# Designing a nanobody against FliS

Our target is the flagellar secretion chaperone FliS, from Solirubrobacterales.

Target sequence: MLSLEPGRPMSTHLAASPQAYRESAVLTAPPERLVVMLYDGARRFLYQAAVTMRSGDVQTSHERLRRAEAIIDHLLATLDMSQGEIALQLESIYIFCQRLIGEARMKQDADKLDKVSELLGELRDAWDQVASAPQAARA

Starting nanobody, numbered sequentially rather than by an antibody scheme: EVQLVESGGGLVQPGGSLTLSCAASGFIFKDFKMAWYRQAPGKKRELVAFILKSGSTDYMDSVKGRFTISRDNAKNSVYLQMNSLRAEDTAVYYCAANNIAAGLASWGQGTLVTVSS

Modelled complex:
Amino acid sequence: MLSLEPGRPMSTHLAASPQAYRESAVLTAPPERLVVMLYDGARRFLYQAAVTMRSGDVQTSHERLRRAEAIIDHLLATLDMSQGEIALQLESIYIFCQRLIGEARMKQDADKLDKVSELLGELRDAWDQVASAPQAARA
Amino acid sequence: EVQLVESGGGLVQPGGSLTLSCAASGFIFKDFKMAWYRQAPGKKRELVAFILKSGSTDYMDSVKGRFTISRDNAKNSVYLQMNSLRAEDTAVYYCAANNIAAGLASWGQGTLVTVSS
């Protein structure tokens, strides 16, 4: 059974833990990668909400929708409006998504959640291409 | 350069119908997400309907069942069929195209739709 190295105090080992580095790496992720991660998260919650909505598990569906809404709220709040026409279209799309999710919850319309997820998926794929490009090419 | 030209707006009575058209040029049309927006006097521009590259569509709730967005990739065109028009639909309607990966977004010049008795 391997344990912590014999010559190292436990406190010294834990102070520079991998958890601390992972949290720091997430906080410094390039903006495009962070956007992709947020889209993936929102789509996962929308998928889970749609499945549970169709199965009649209203409580789980509601909780998943709240998580998806929180992500979309964050995307909208952090949108850089100085980016011109693309930012204006993204703002409108996020507001549209907020309305569709609200309506889907009120009407228990799981198909509408699938439509939101599909829209976010096309945006996600576009941002993923940007995140994968060389930094100079993004300028 | 992405260019979008709307047409088909006009004056129509409540309950009437109009078909808006948008001719696109300067890009590979099938690779773009297309949408119709509208802006009523004194209001912010709002997304009315979208159509994805896949052909999947959705609408703001107030127009669902009355408006139909469609695209014809062979003609580089997107359409908005508007039925059962109401006074609240009065606005300048804009065609919009978006491809984030290419860094391209564009609007047309707008076409005015007036629904009045």

Every structure and binding outcome here is a computer prediction, not a measurement.

## 1. I100V

Let's begin in the binder's CDR3. Under the I100V variant, predicted binding is essentially unaffected. Ile100 rests against the target's Ile86, Leu123, Ala126 and Trp127, while the shorter valine keeps only Ala126 and Trp127. The extra reach seems dispensable, but we gain nothing, so we stay with the starting design.

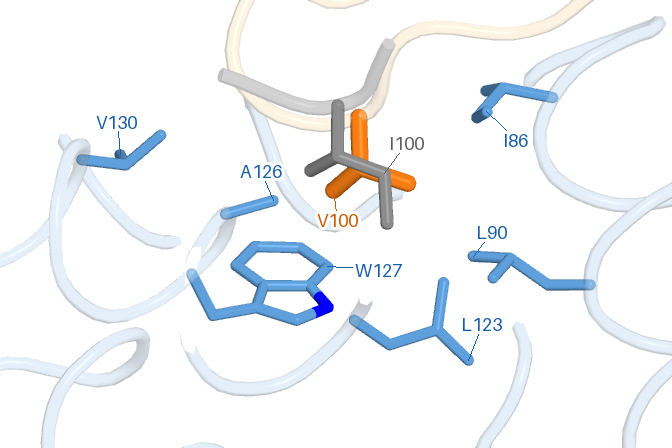
I100V near target Ile86, Leu123, Ala126 and Trp127, with the old side chain gray, the new one orange and target residues blue. Throughout, dashed lines are the polar contacts of just the one model drawn; only those that persist from model to model count as bonds in the text.

## 2. K33L

Now to CDR1. Basically, K33L leaves predicted binding about where it was. Lys33 lies against the target's Leu119 and Leu123, whereas leucine only grazes them and Ile93. The salt bridge from binder Glu46 to target Arg99 also disappears. Perhaps removing a charge from greasy surroundings offsets these losses. We keep lysine.

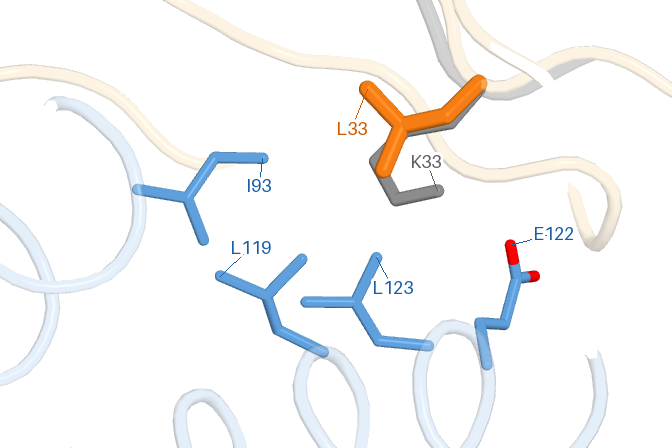
K33L beside target Ile93, Leu119, Glu122 and Leu123.

## 3. N98L

Once N98L is introduced in CDR3, the predicted interaction strengthens greatly. Asn98 hydrogen-bonds to the target's Gln89. Leucine gives that up and merely brushes target Gln89, Ile93 and Leu123. Elsewhere, binder Asp61 gains a salt bridge to target Lys112, and binder Ile100 leaves target Ile86.

This largely hydrophobic patch may prefer leucine to a polar amide, though such light contacts hardly explain so large a gain. We carry N98L forward.

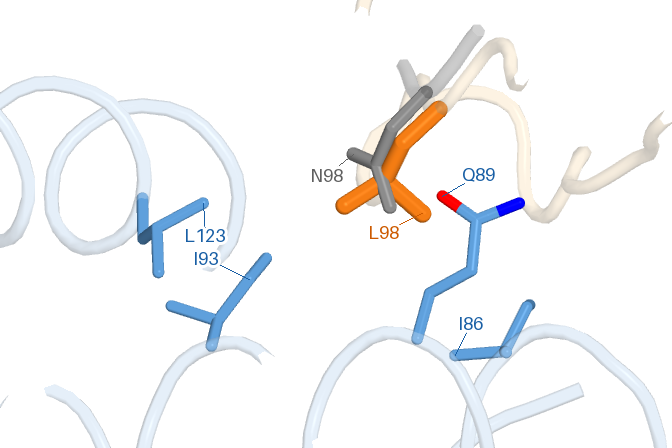
N98L among target Ile86, Gln89, Ile93 and Leu123.

## 4. K33L with Leu98 in place

The predicted effect of K33L, judged against the best design so far, is an improvement. Here Lys33 only skims the target's Glu122, and leucine adds faint contact with target Leu119 and Leu123.

Notice that only N98L separates this from step 2. The binder's two new leucines may suit the same hydrophobic patch, although the contacts don't settle it. We keep both.

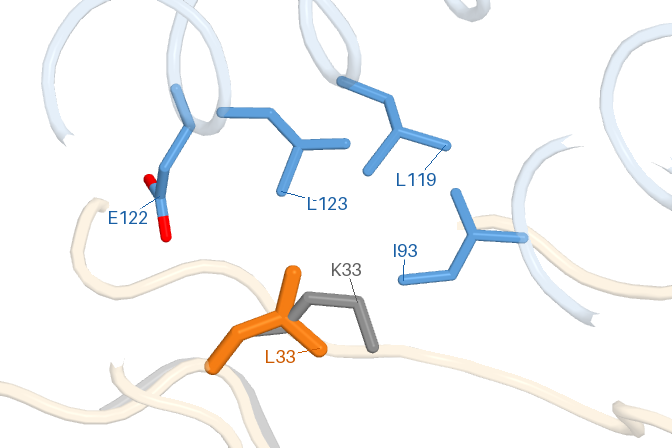
K33L with target Ile93, Leu119, Glu122 and Leu123.

## 5. S56E

Under the S56E variant, in CDR2, interaction is predicted to be strongly disfavoured. Ser56 hydrogen-bonds to the target's Lys115 and Glu118. Glutamate loses both bonds and sets its negative charge against Glu118, so repulsion probably compounds the loss. Serine stays.

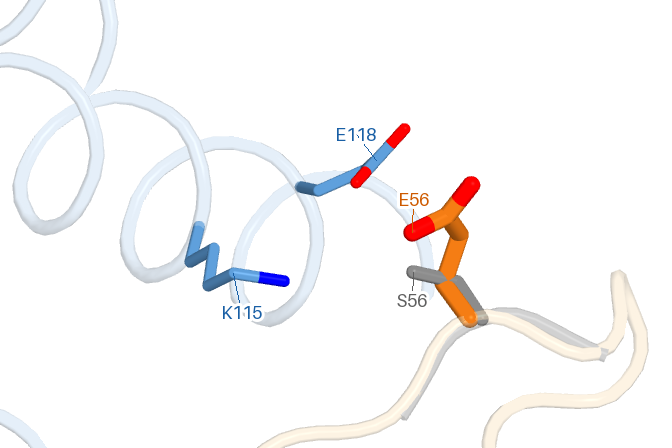
S56E beside target Lys115 and Glu118.

## 6. L52W

Still in CDR2, L52W pushes predicted binding sharply downward. Leu52 sits against the target's Glu118, Leu119 and Glu122, and tryptophan trades Glu118 for Leu123.

New contacts do appear, including a salt bridge from binder Asp58 to target Lys115. But the binder loses Lys53's backbone hydrogen bond to target Glu122, Glu46's salt bridge to target Arg99, and Leu47's contact with target Ile93. The bulky ring seems to unsettle the wider interface, so we retain leucine.

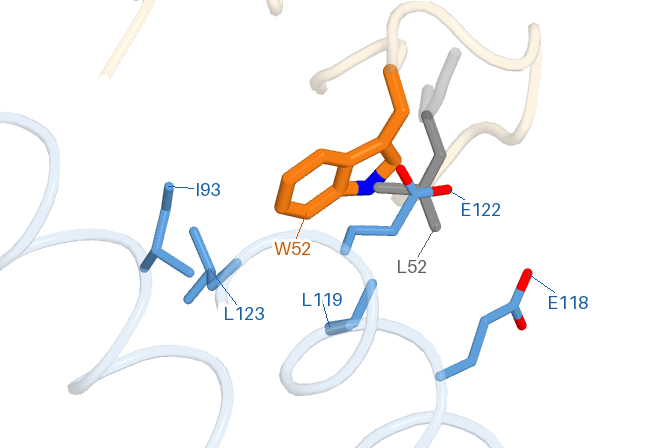
L52W near target Ile93, Glu118, Leu119, Glu122 and Leu123.

## 7. A105R

Once A105R enters CDR3, the modelled interaction weakens dramatically. Ala105 tucks against the target's Glu85 and Ile86. You might expect arginine to pair with that glutamate, but the variant cannot be placed reliably on the target. Lack of room is one possible reason. We keep alanine.

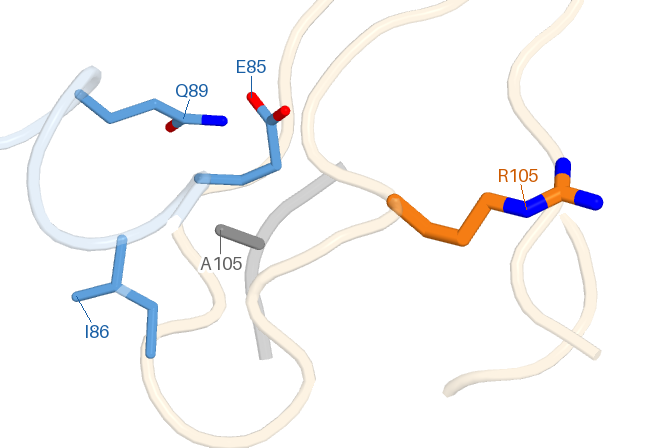
A105R laid onto the earlier design's pose, near target Glu85, Ile86 and Gln89.

## 8. A101I

The effect of A101I on computed binding is a large reduction from the best design so far. Ala101, in CDR3, meets the target's Ala126 and Gln129. A branched side chain may crowd that helix, though we have no trustworthy structure of the variant complex to check. Alanine remains.

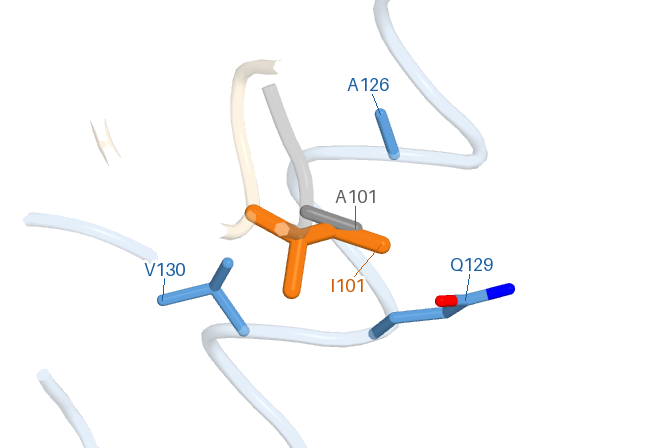
A101I next to target Ala126, Gln129 and Val130.

## 9. D58S

Under D58S, the interaction is expected to be much the same. Asp58, in CDR2, leans on the target's Lys115, while serine just reaches target Phe96, Leu100 and Lys115. The negative charge apparently contributes little overall, and we leave the design as it is.

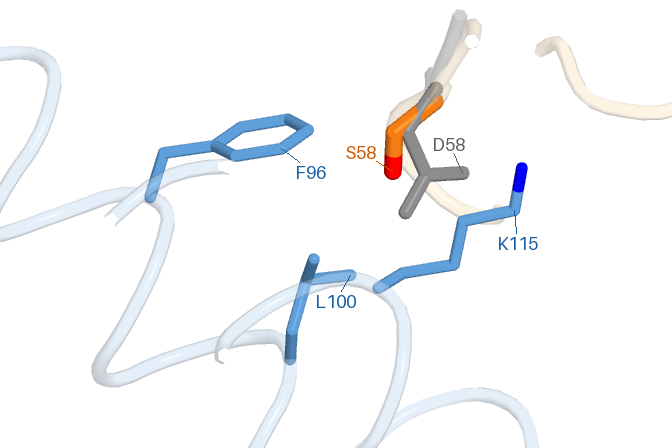
D58S near target Phe96, Leu100 and Lys115.

## 10. I100F

Back in CDR3, I100F drives predicted binding steeply downward. Ile100 nestles against the target's Leu123, Ala126 and Trp127. With phenylalanine, no dependable arrangement of the complex emerges, so contacts can't tell us why this design suffers. We hold on to isoleucine.

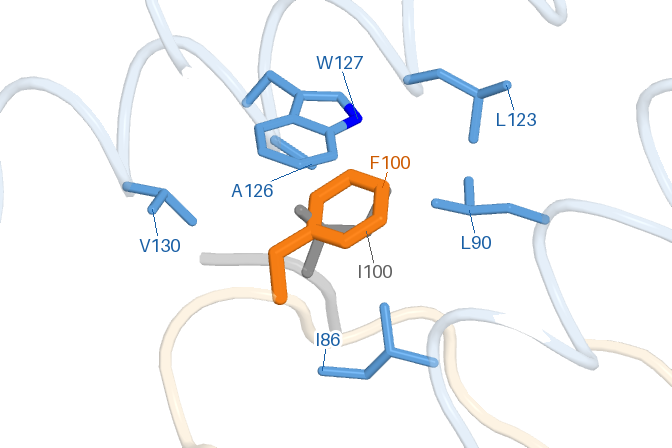
I100F among target Ile86, Leu90, Leu123, Ala126 and Trp127.

## 11. A105Y

Once A105Y is introduced, the predicted interaction weakens severely. We exchange alanine's fit against target Glu85 and Ile86 for a complex whose geometry is uncertain. Arginine and tyrosine differ chemically but are both large, which suggests that this CDR3 position has little space. Again alanine stays.

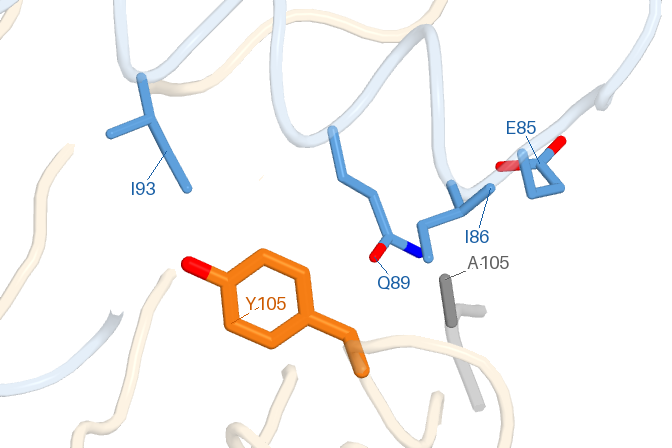
A105Y beside target Glu85, Ile86, Gln89 and Ile93.

## 12. L52N

Judged against the best design so far, L52N brings a large reduction in predicted binding. Asparagine keeps leucine's contact with target Glu122 but loses Glu118 and Leu119, while binder Asp58 picks up target Phe96. Put this beside the tryptophan result, and this CDR2 position seems to need both hydrophobicity and moderate size. We keep Leu52.

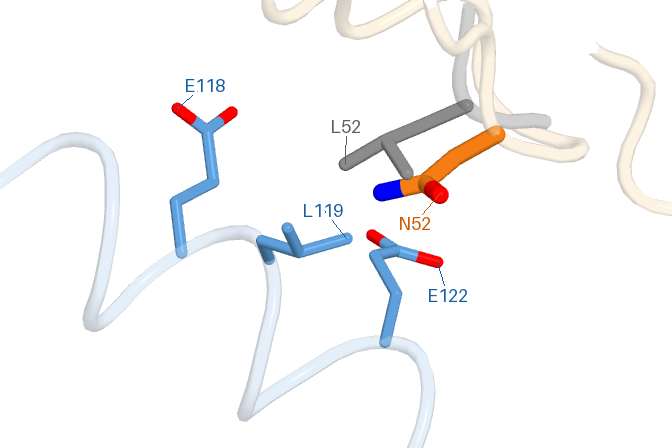
L52N with target Glu118, Leu119 and Glu122.

## 13. S106G

Under the S106G variant, modelled binding is practically unaffected. This CDR3 residue hydrogen-bonds to the target's Gln89 through its backbone, and glycine does the same. That probably explains why the side chain matters so little. With no gain, serine remains.

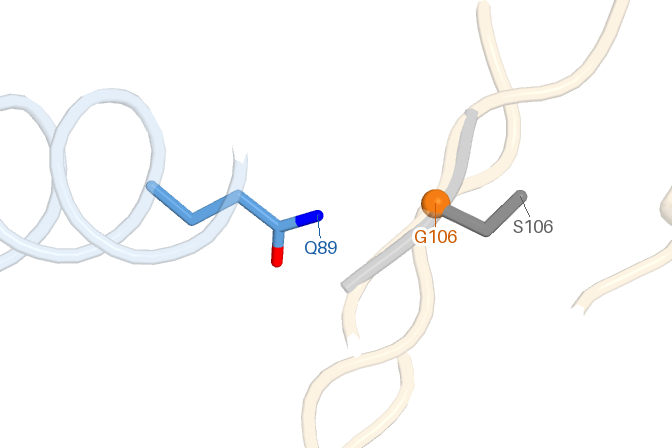
S106G beside target Gln89.

## 14. D58I

Basically, D58I pushes predicted binding upward. Where aspartate rests only on the target's Lys115, isoleucine also engages Phe96, Leu100 and Leu119. Around it, binder Phe50 gains contact with target Ile93, and target Glu122 gains contact with binder Leu33 and a backbone hydrogen bond from binder Ser54. Binder Lys64 no longer sits near the like charge of target Lys112, though binder Trp107 stops leaning on target Glu85.

Remember that serine also removes the charge at 58, without benefit. So the gain probably comes from covering the hydrophobic patch. We carry D58I forward.

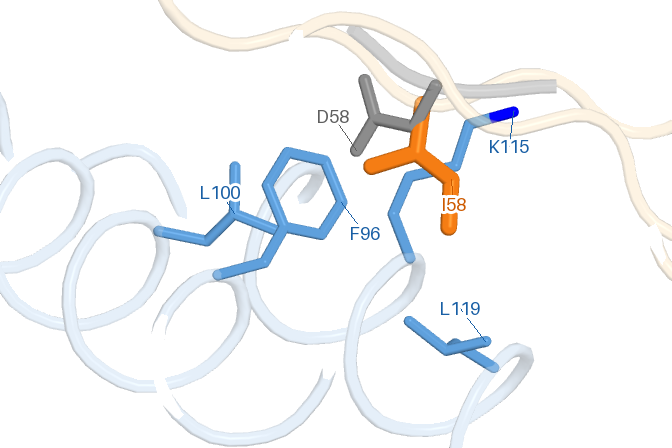
D58I among target Phe96, Leu100, Lys115 and Leu119.

## 15. I100P

Once I100P is introduced, the predicted interaction persists almost unaltered. Proline keeps the target's Ala126 and Trp127 but lets go of Leu123. Meanwhile binder Leu98 settles against target Gln89, and binder Leu33 eases off target Glu122. As with valine, a shorter nonpolar residue seems sufficient in this part of CDR3. We stay with isoleucine.

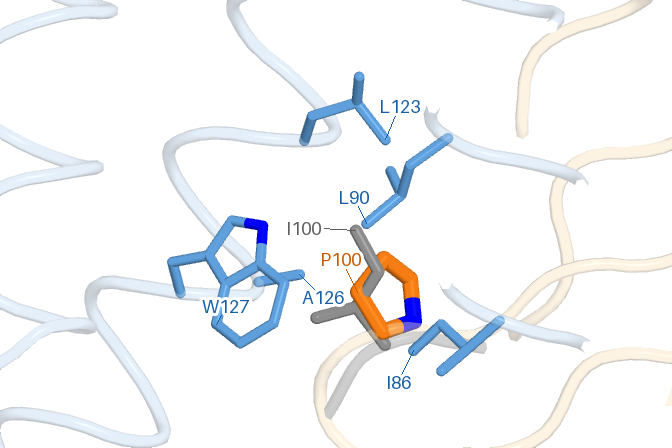
I100P near target Ile86, Leu90, Leu123, Ala126 and Trp127.

## 16. I100F with Ile58 in place

The predicted effect of I100F, judged against the best design so far, is roughly neutral. The ring keeps the target's Ala126 and Trp127, loses Leu123, and reaches Ile86 and Leu90. Binder Trp107 also settles back against target Glu85.

Only D58I separates this from step 10. Perhaps a better anchored CDR2 lets the binder accommodate the ring, but the added contacts bring no clear benefit, and Ile100 stays.

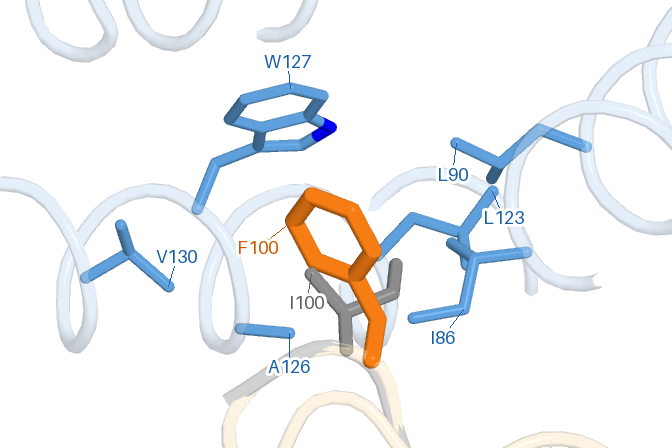
I100F with target Ile86, Leu90, Leu123, Ala126 and Trp127.

## What this target wants

The best design overall is K33L/D58I/N98L. It is predicted to bind far better than the starting nanobody, and its interface is modelled with confidence.

Final sequence: EVQLVESGGGLVQPGGSLTLSCAASGFIFKDFLMAWYRQAPGKKRELVAFILKSGSTIYMDSVKGRFTISRDNAKNSVYLQMNSLRAEDTAVYYCAALNIAAGLASWGQGTLVTVSS

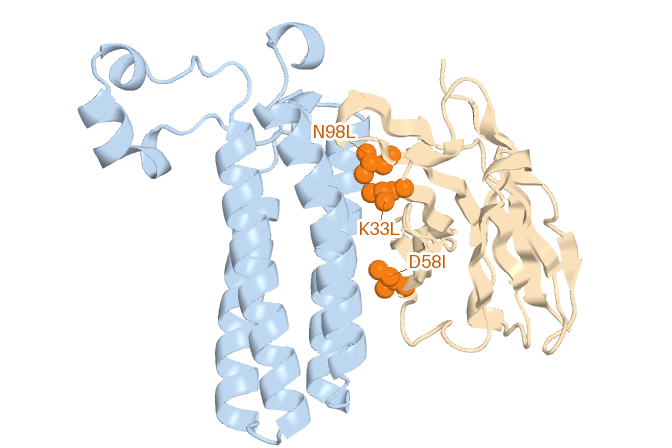
The final complex, with the target pale blue, the binder pale orange and the K33L/D58I/N98L side chains as orange spheres.

So what do the predictions favour? First, they favour medium-sized aliphatic side chains against the target's helices. The binder's Leu98, which ends up against target Ile86, gives the largest gain, and Leu33 helps once it is present. Binder Ile58 and Leu52, alongside Leu47 and Phe50, cover the surface around target Ile93, Phe96, Leu100 and Leu119.

Second, the favoured design keeps its polar contacts. Binder Ser56 hydrogen-bonds to target Lys115 and Glu118, the binder's backbone holds target Gln89 and Glu122, and framework Glu46 and Asp61 form salt bridges.

Finally, the predictions favour small residues at binder positions 101 and 105, and argue against glutamate at 56 or a bulky or polar replacement at 52. Position 100 accepts several nonpolar shapes against target Ala126 and Trp127, but none of those tried beats isoleucine, and phenylalanine is tolerated only in the design carrying Ile58.